The target was V-type proton ATPase subunit E from Dictyoglomus, possibly a single domain of it.

Target sequence: MALEKIIEKLENEKKVKIEELRKKREKEYEDFVAKKEKELEEWKEQQRKNLKESLNREESTLLSQLRLKYNTEKARIEAETVNRVKLLLLEKIKSLSNELYNGIWDGFVEKESVKGGEIILAKGEDKIDVDHFCKKYGLVLGKDRVEGKGGFVIQKDNLVIDLTIDTIVEELVNKNILEIAQILRGEK

Starting minibinder sequence: DEDEDEDEDEDEEFKKLFKKVVKSFDESEDEDDIEEAYNKLVKVFKKFLAARRKKGGSVWIVLPYLLYLVIAEIIFFKKKQAKIKLKKRLR

Modelled complex:
């Protein structure tokens, strides 16, 4: 009789302890799941943030590439237009009367204060009154020609004064390049 | 130095006339009116050139005005080409 009561007491204590361990394990499982769900939500939020940042960088890169492409094409068109200004200006200078044409070079030679030297025509020059320049400024006509569409070079010792029409046009256009670009853009 | 001051005033007058003529290119749709405006600019340039020679000034000063004439010519031909392209697209 005493042994049977002791066994029953021990089995009841065993049942209580098993139930307590089961509840403890159940709570540990619930806490573990809640923790993993929180970690999953944090991971999802980080992935959303990463995606947003990646899309923003991609958009910024595309906009930069478009701006570069636009600016490059705009610069190319402006360079083509400036080059057309140079070519047409050269043509207009060559179409002047011989008096006006030679007068331009008289002005440049006087501005450079040239005394003596060799006058070397550009290959494309066919309007300069060589005798006039030789007599007035003490120049001697060179045997060969230089590359150029018109005008001449004056060589004295080691100095070269480039008065080719190509150089004159280039310098005039470059001096006014900002104004030319502004006018041709339509002043936006 | 009176010659420099007079030259600057003539430059501003020519620039003013140039801008007026270019503005009339934009406001006119009639090809004859556009060509007349350009020819008026050429006529004004020739008068300016004749006055410069009469005063005995340096001829190379004419180069900036030739530059403006070239710019006006480019604008004129651009507008003429745009009209040709529009006519082709309407066919």
């Amino acid at each position: 009789m005493a042994l049977e009561k002791i066994i029953e007491k021990l089995e009841n204590e065993k049942k209580v302890k098993i139930e307590e361990l089961r509840k403890k394990r159940e709570k540990e499982y619930e806490d573990f799941v809640a923790k993993k769900e929180k970690e999953l939500e944090e991971w999802k939020e980080q992935q959303r943030k990463n995606l947003k940042e990646s899309l923003n960088r991609e958009e910024s890169t595309l906009l930069s590439q478009l701006r570069l492409k636009y600016n490059t094409e705009k610069a190319r068109i402006e360079a083509e237009t400036v080059n057309r200004v140079k070519l047409l200006l050269l043509e207009k200078i060559k179409s002047l009367s011989n008096e006006l044409y030679n007068g331009i070079w008289d002005g440049f030679v006087e501005k450079e204060s040239v005394k003596g030297g060799e006058i070397i025509l550009a290959k494309g020059e066919d309007k300069i009154d060589v005798d006039h320049f030789c007599k007035k400024y003490g120049l001697v006509l060179g045997k060969d020609r230089v590359e150029g569409k018109g005008g001449f070079v004056i060589q004295k010792d080691n100095l070269v004064i480039d008065l080719t029409i190509d150089t004159i046009v280039e310098e005039l256009v470059n001096k006014n390049i900002l104004e030319i670009a502004q006018i041709l853009r339509g002043e936006k | 130095d009176e010659d420099e001051d007079e030259d600057e005033d003539e430059d501003e007058e020519f620039k003013k006339l140039f801008k007026k003529v270019v503005k009339s290119f934009d406001e006119s749709e009639d090809e004859d009116d556009i060509e007349e405006a350009y020819n008026k600019l050429v006529k004004v340039f020739k008068k300016f050139l004749a006055a410069r020679r009469k005063k005995g000034g340096s001829v190379w000063i004419v180069l900036p005005y030739l530059l403006y004439l070239v710019i006006a010519e480019i604008i004129f031909f651009k507008k003429k080409q745009a009209k040709i392209k529009l006519k082709k697209r309407l066919r």

All structures and effects described here came from computation, and none was measured in an experiment.

## Mutant 1: Y38G, L63E, Y68W

On a quick pass, Y38G, L63E and Y68W together hurt predicted binding badly. In the starting design, the parent at this point, binder L63 on helix 3 packed against target I93, I104 and F108. Y68 packed against and hydrogen-bonded to target E179, while Y38 on helix 2 made no steady target contact.

The mutant could not be placed reliably on the target. Burying glutamate among hydrophobic side chains was a plausible cause, but tryptophan also removed the tyrosine hydroxyl and glycine may have weakened helix 2. The parent was kept.

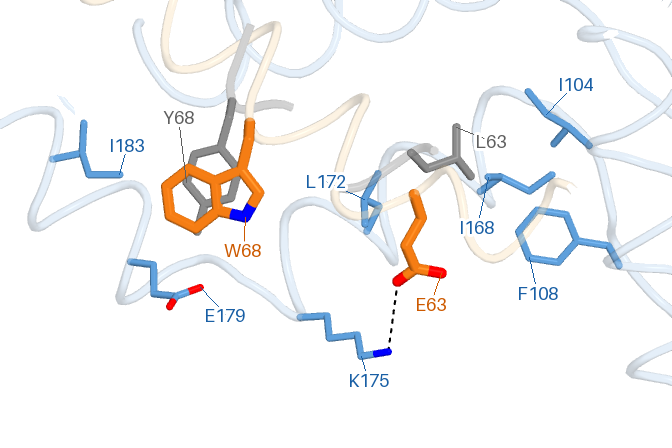
L63E and Y68W near target I104, F108, L172 and E179, with old side chains in gray, new ones in orange and target residues in blue. In every panel, a dashed line is a polar contact in that particular model; the description keeps to bonds found in a majority of the models.

## Mutant 2: K15H, L66M, L67W

The binder was modified through K15H, L66M and L67W, and its predicted affinity fell sharply. In the parent's helix 3, L66 lay against target L89, K92 and I93, and L67 against L172, N176 and I180. K15 on helix 1 had no regular partner on the target.

No trustworthy bound arrangement emerged. Tryptophan may have fitted poorly in the space that leucine filled, though its effect could not be separated from the other two. The substitutions were discarded.

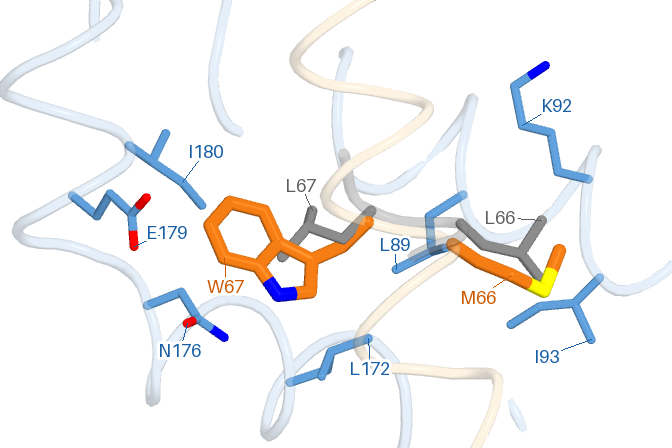
L67W and L66M with target L89, K92, I93, L172, N176 and I180.

## Mutant 3: V22L, I74V

The V22L/I74V mutant was predicted to bind more strongly than the parent. On binder helix 1, V22 had made no steady contact, whereas the longer L22 reached target I183. On helix 3, I74 had packed against target R84, V85 and L88, and the smaller valine kept only V85.

The added hydrophobic contact could have explained the gain, as could an easier fit at position 74, but neither substitution was tried alone. This mutant became the parent.

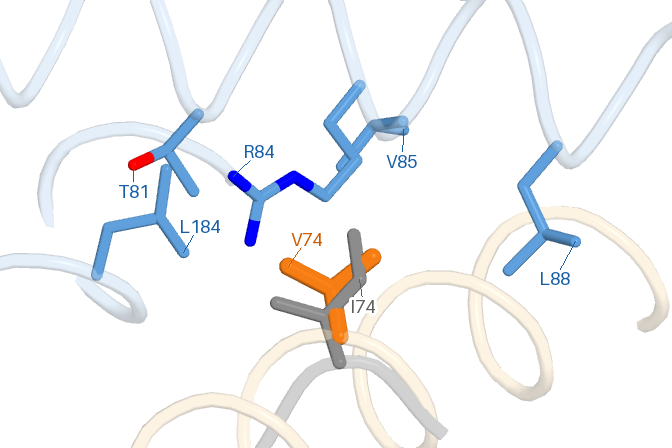
I74V beside target T81, R84, V85 and L88.

## Mutant 4: D26E, E73Y

On a first look, D26E with E73Y seemed to hurt predicted binding. Binder E73 on helix 3 had packed against target L88 and formed a salt bridge with K92. Tyrosine preserved the packing but had no charge to pair with the lysine, and binder V74 also lost its contact with target V85.

On helix 1, D26 had only grazed target K188, and E26 held no steady contact. The changes around position 73 therefore seemed the likelier cause. The parent stayed.

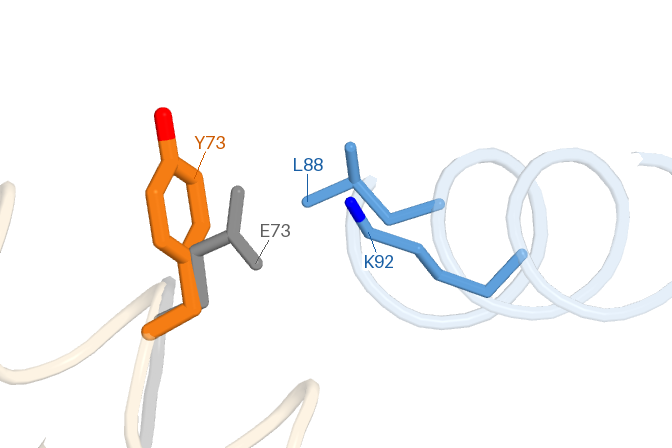
E73Y facing target L88 and K92.

## Mutant 5: W60L

With W60L as the only change, modelled affinity held steady. Binder W60 on helix 3 had covered target I104, G107, F108 and K111. Leucine kept all of these except K111, suggesting that a medium-sized hydrophobic side chain supplied most of what this patch needed. W60 was retained.

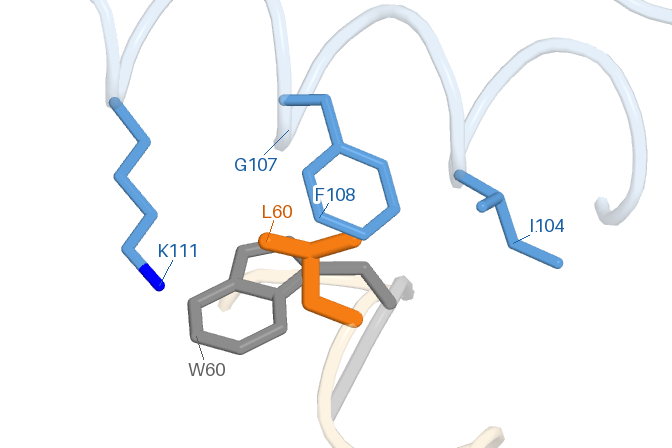
W60L against target I104, G107, F108 and K111.

## Mutant 6: K78R

The K78R mutant was expected to bind about as strongly as the parent. Binder K78 on helix 3 had hydrogen-bonded to target T81, while arginine only brushed T81 and L184. That hydrogen bond, at the edge of the interface, apparently contributed little. The substitution was not carried forward.

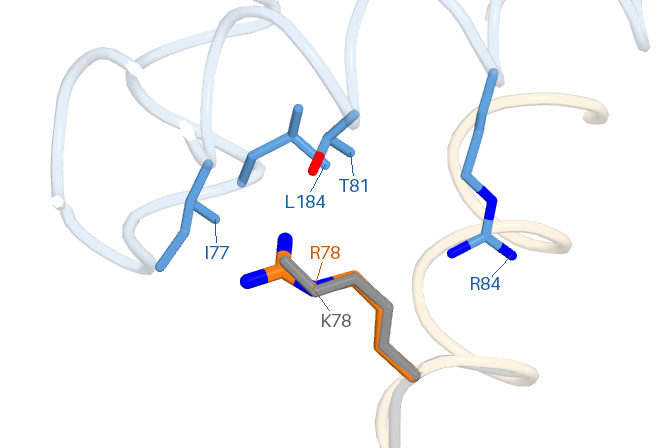
K78R near target T81, R84 and L184.

## Mutant 7: L63I, P64V, L67F

A quick assessment of L63I, P64V and L67F predicted a large loss of binding. All three sat on binder helix 3, where L63 had contacted target I93, I104 and F108, P64 had just grazed L172, and L67 had contacted L172, N176 and I180.

The mutant had no dependable position on the target. Since the new side chains were all hydrophobic, shape seemed a likelier problem than polarity: isoleucine branches closer to the backbone than leucine, and phenylalanine is larger and more rigid. Replacing proline may also have altered the helix. The parent was unchanged.

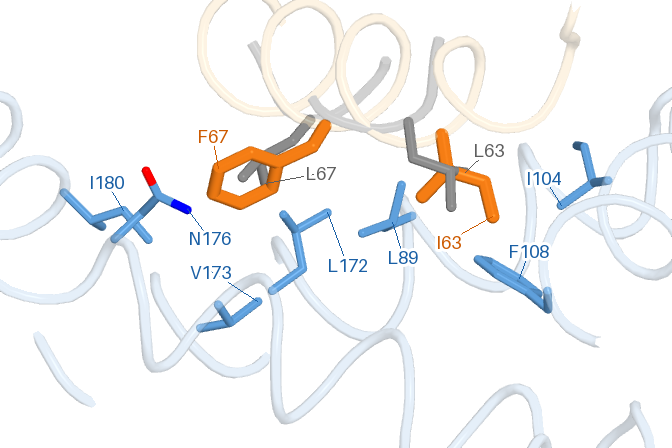
L67F and L63I among target L89, I104, F108, L172, N176 and I180.

## Mutant 8: A50K, F76M, F77E

A50K, F76M and F77E were introduced together, and computed affinity rose. Binder F77 on helix 3 had scarcely reached target R84, whereas glutamate formed a salt bridge with it. Position 50 on helix 2 and position 76 on helix 3 made no steady target contact before or after, and binder L66 lost its contact with target I93.

Pairing an acid with the arginine was the most visible explanation, although the other substitutions may have contributed. All three passed into the new parent.

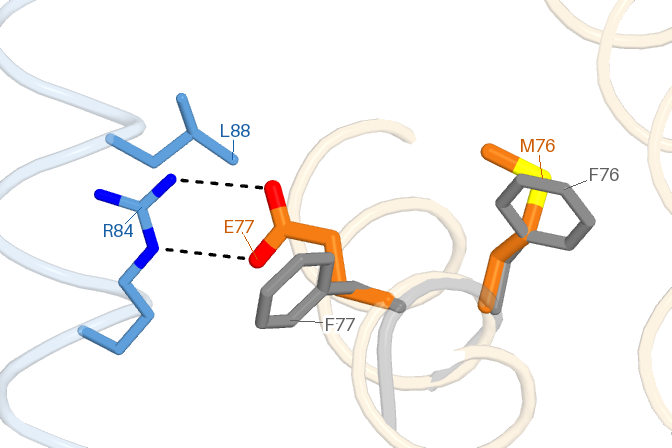
F77E and F76M with target R84 and L88.

## Mutant 9: L67K, E73Q

The L67K/E73Q mutant was expected to bind less strongly. Binder K67 still packed against target L172 and gained hydrogen bonds to the L172 backbone and to N176, but lost leucine's contact with I180. Q73 only skimmed target L88 and K92, without glutamate's salt bridge.

The new hydrogen bonds apparently did not repay the lost packing and charge pairing, or the cost of bringing lysine into a largely hydrophobic site. Neither substitution was kept.

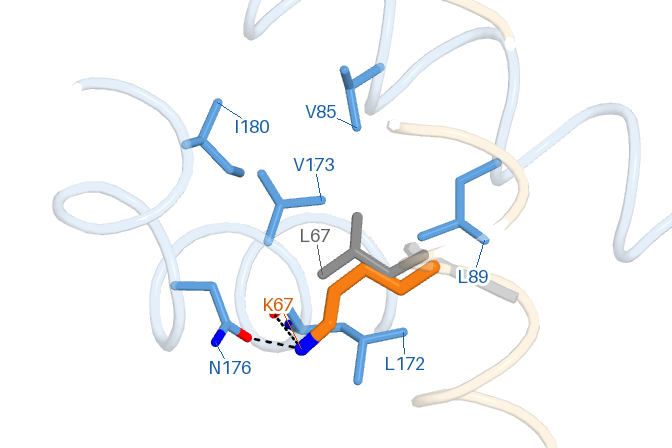
L67K with target L172, V173, N176 and I180.

## Mutant 10: L22P

On a quick pass, L22P severely hurt predicted binding. Binder L22 had rested against target I183, and proline made no steady contact. Proline also lacks a backbone amide hydrogen, so it may have distorted helix 1, which would better account for so large an effect. L22 remained.

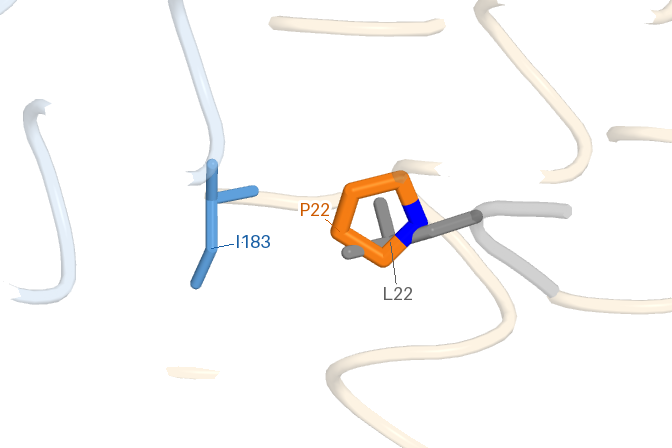
L22P opposite target I183.

## Mutant 11: L49R, L63I

The binder received L49R and L63I, and its modelled affinity dropped steeply. On helix 2, R49 still packed against target L100, as leucine had, but brought a charge to that hydrophobic contact. I63 kept target I104 and F108 and lost I93.

Binder L66 picked up I93, but contacts between binder F18 and target I183, R53 and L100, and I71 and I180 disappeared. These scattered losses suggested that the binder sat differently as a whole, which either substitution could have caused. The parent was kept.

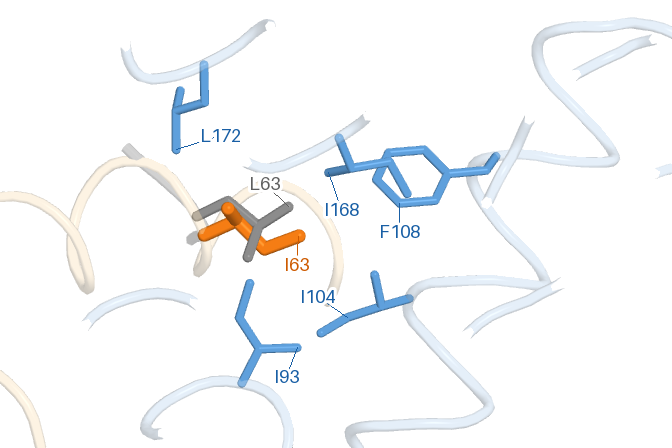
L63I near target I93, I104 and F108.

## Mutant 12: L49A, L67Y

The L49A/L67Y mutant was predicted to bind far less strongly. Binder A49 hardly reached target L100. Y67 kept leucine's partners, added target V85, L89 and V173, and hydrogen-bonded to the N176 backbone. Elsewhere, binder R53 gained packing against target E99 and L66 against I93, while W60 lost K111.

The broader contacts did not explain the result. Lost coverage of L100 or a strained fit of the ring might have been responsible. Both substitutions were dropped.

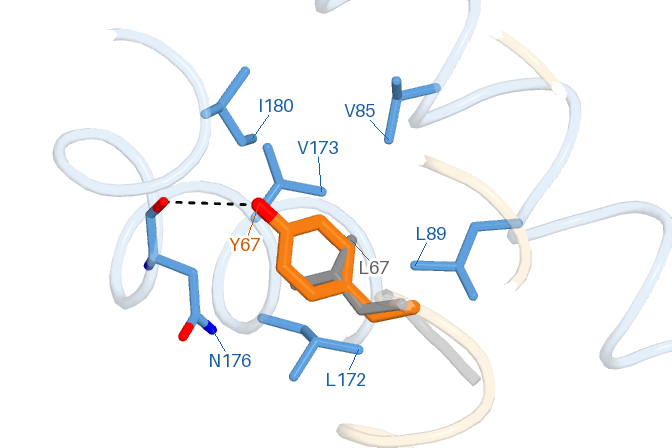
L67Y among target V85, L89, L172, V173, N176 and I180.

## Mutant 13: V59P

At first look, V59P seemed neutral for predicted binding. Binder V59 had packed against target L100, G103 and I104, and proline kept only G103. Binder L66 regained target I93, while W60 lost K111.

Position 59 lay near the start of helix 3, where proline is usually easier to accommodate than in mid-helix, and this may have explained the tolerance. V59 stayed in the parent.

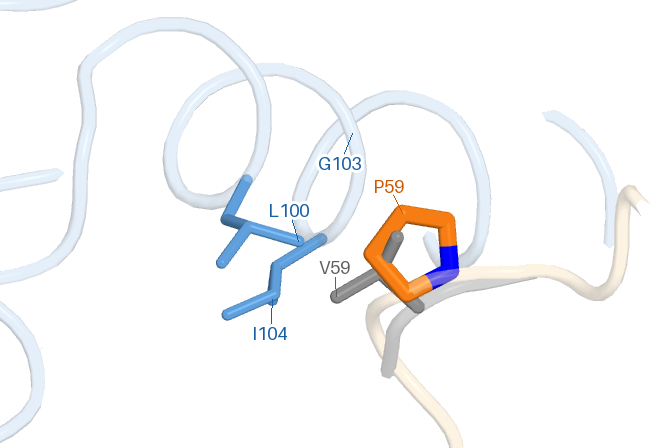
V59P beside target L100, G103 and I104.

## Mutant 14: V70M

V70M was introduced on binder helix 3, and computed affinity was essentially unchanged. Methionine kept valine's contacts with target L88, L89 and K92 but lost V85. Binder L67 gained target L89 and I75 gained L184, while the salt bridge from E73 to target K92 disappeared. The gains and losses appeared to cancel, and V70 was retained.

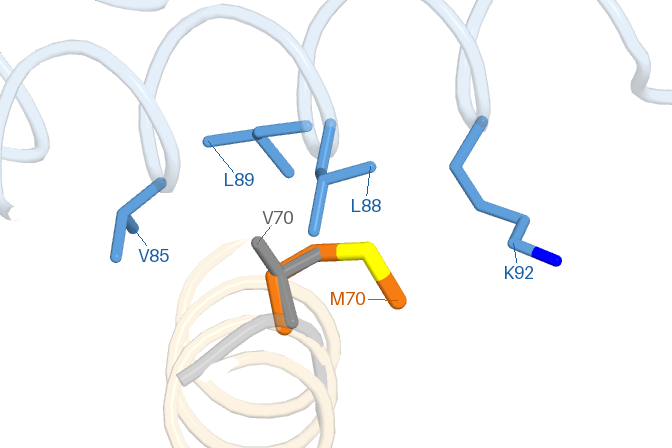
V70M with target V85, L88, L89 and K92.

## Mutant 15: G56L

The G56L mutant was predicted to bind more strongly. Binder G56, at the start of helix 3, had made no steady contact, whereas leucine packed against target E99, presumably along the nonpolar part of its side chain. Binder V70 lost its contact with target K92.

Leucine likely extended the interface and may also have steadied the helix, which glycine tends to loosen. The substitution was kept.

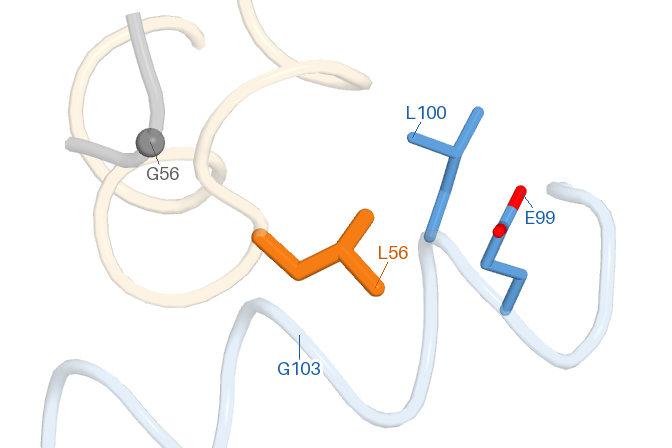
G56L near target E99, L100 and G103, with the old binder laid onto the new pose.

## The resulting design

Mutant 15 was the best design overall, carrying V22L, A50K, G56L, I74V, F76M and F77E. Its interface was modelled with confidence, and its predicted binding was far better than that of the starting design.

Final sequence: DEDEDEDEDEDEEFKKLFKKVLKSFDESEDEDDIEEAYNKLVKVFKKFLKARRKKLGSVWIVLPYLLYLVIAEVIMEKKKQAKIKLKKRLR

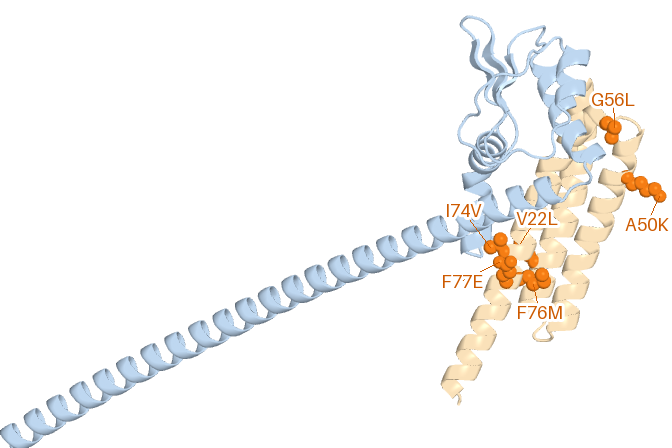
The whole final complex, with the target in pale blue, the binder in pale orange and side chains that differ from the start as orange spheres.

## What this target wants from a binder

The predictions favored a binder whose helix 3 laid a hydrophobic face along the target's helices. At its center, L63 met target I93, I104 and F108, and L67 met L172, N176 and I180, flanked by binder L66, V70, I71 and V74. Leucine looked the safest choice at 63, at 67 and at helix 2 position 49, against target L100. Every mutant that changed these positions fared worse, though each also carried other substitutions. There was more latitude at 59, 60 and 70, where proline, leucine and methionine respectively were tolerated.

Around this core, the favored design paired charges: binder E77 with target R84, E73 with K92, and R53 with E99. Binder Y68 hydrogen-bonded to target E179, while the hydrogen bond from K78 to T81 appeared dispensable. Leucine at 56 was favored over glycine. On helix 1, F18 covered target I183, and leucine at 22 was strongly preferred to proline, even though its own contact with I183 was no longer steady in the final model.

The predictions argued against charged or aromatic replacements for the central leucines, isoleucine at 63, and proline within helix 1. Extra contacts alone did not guarantee better predicted binding.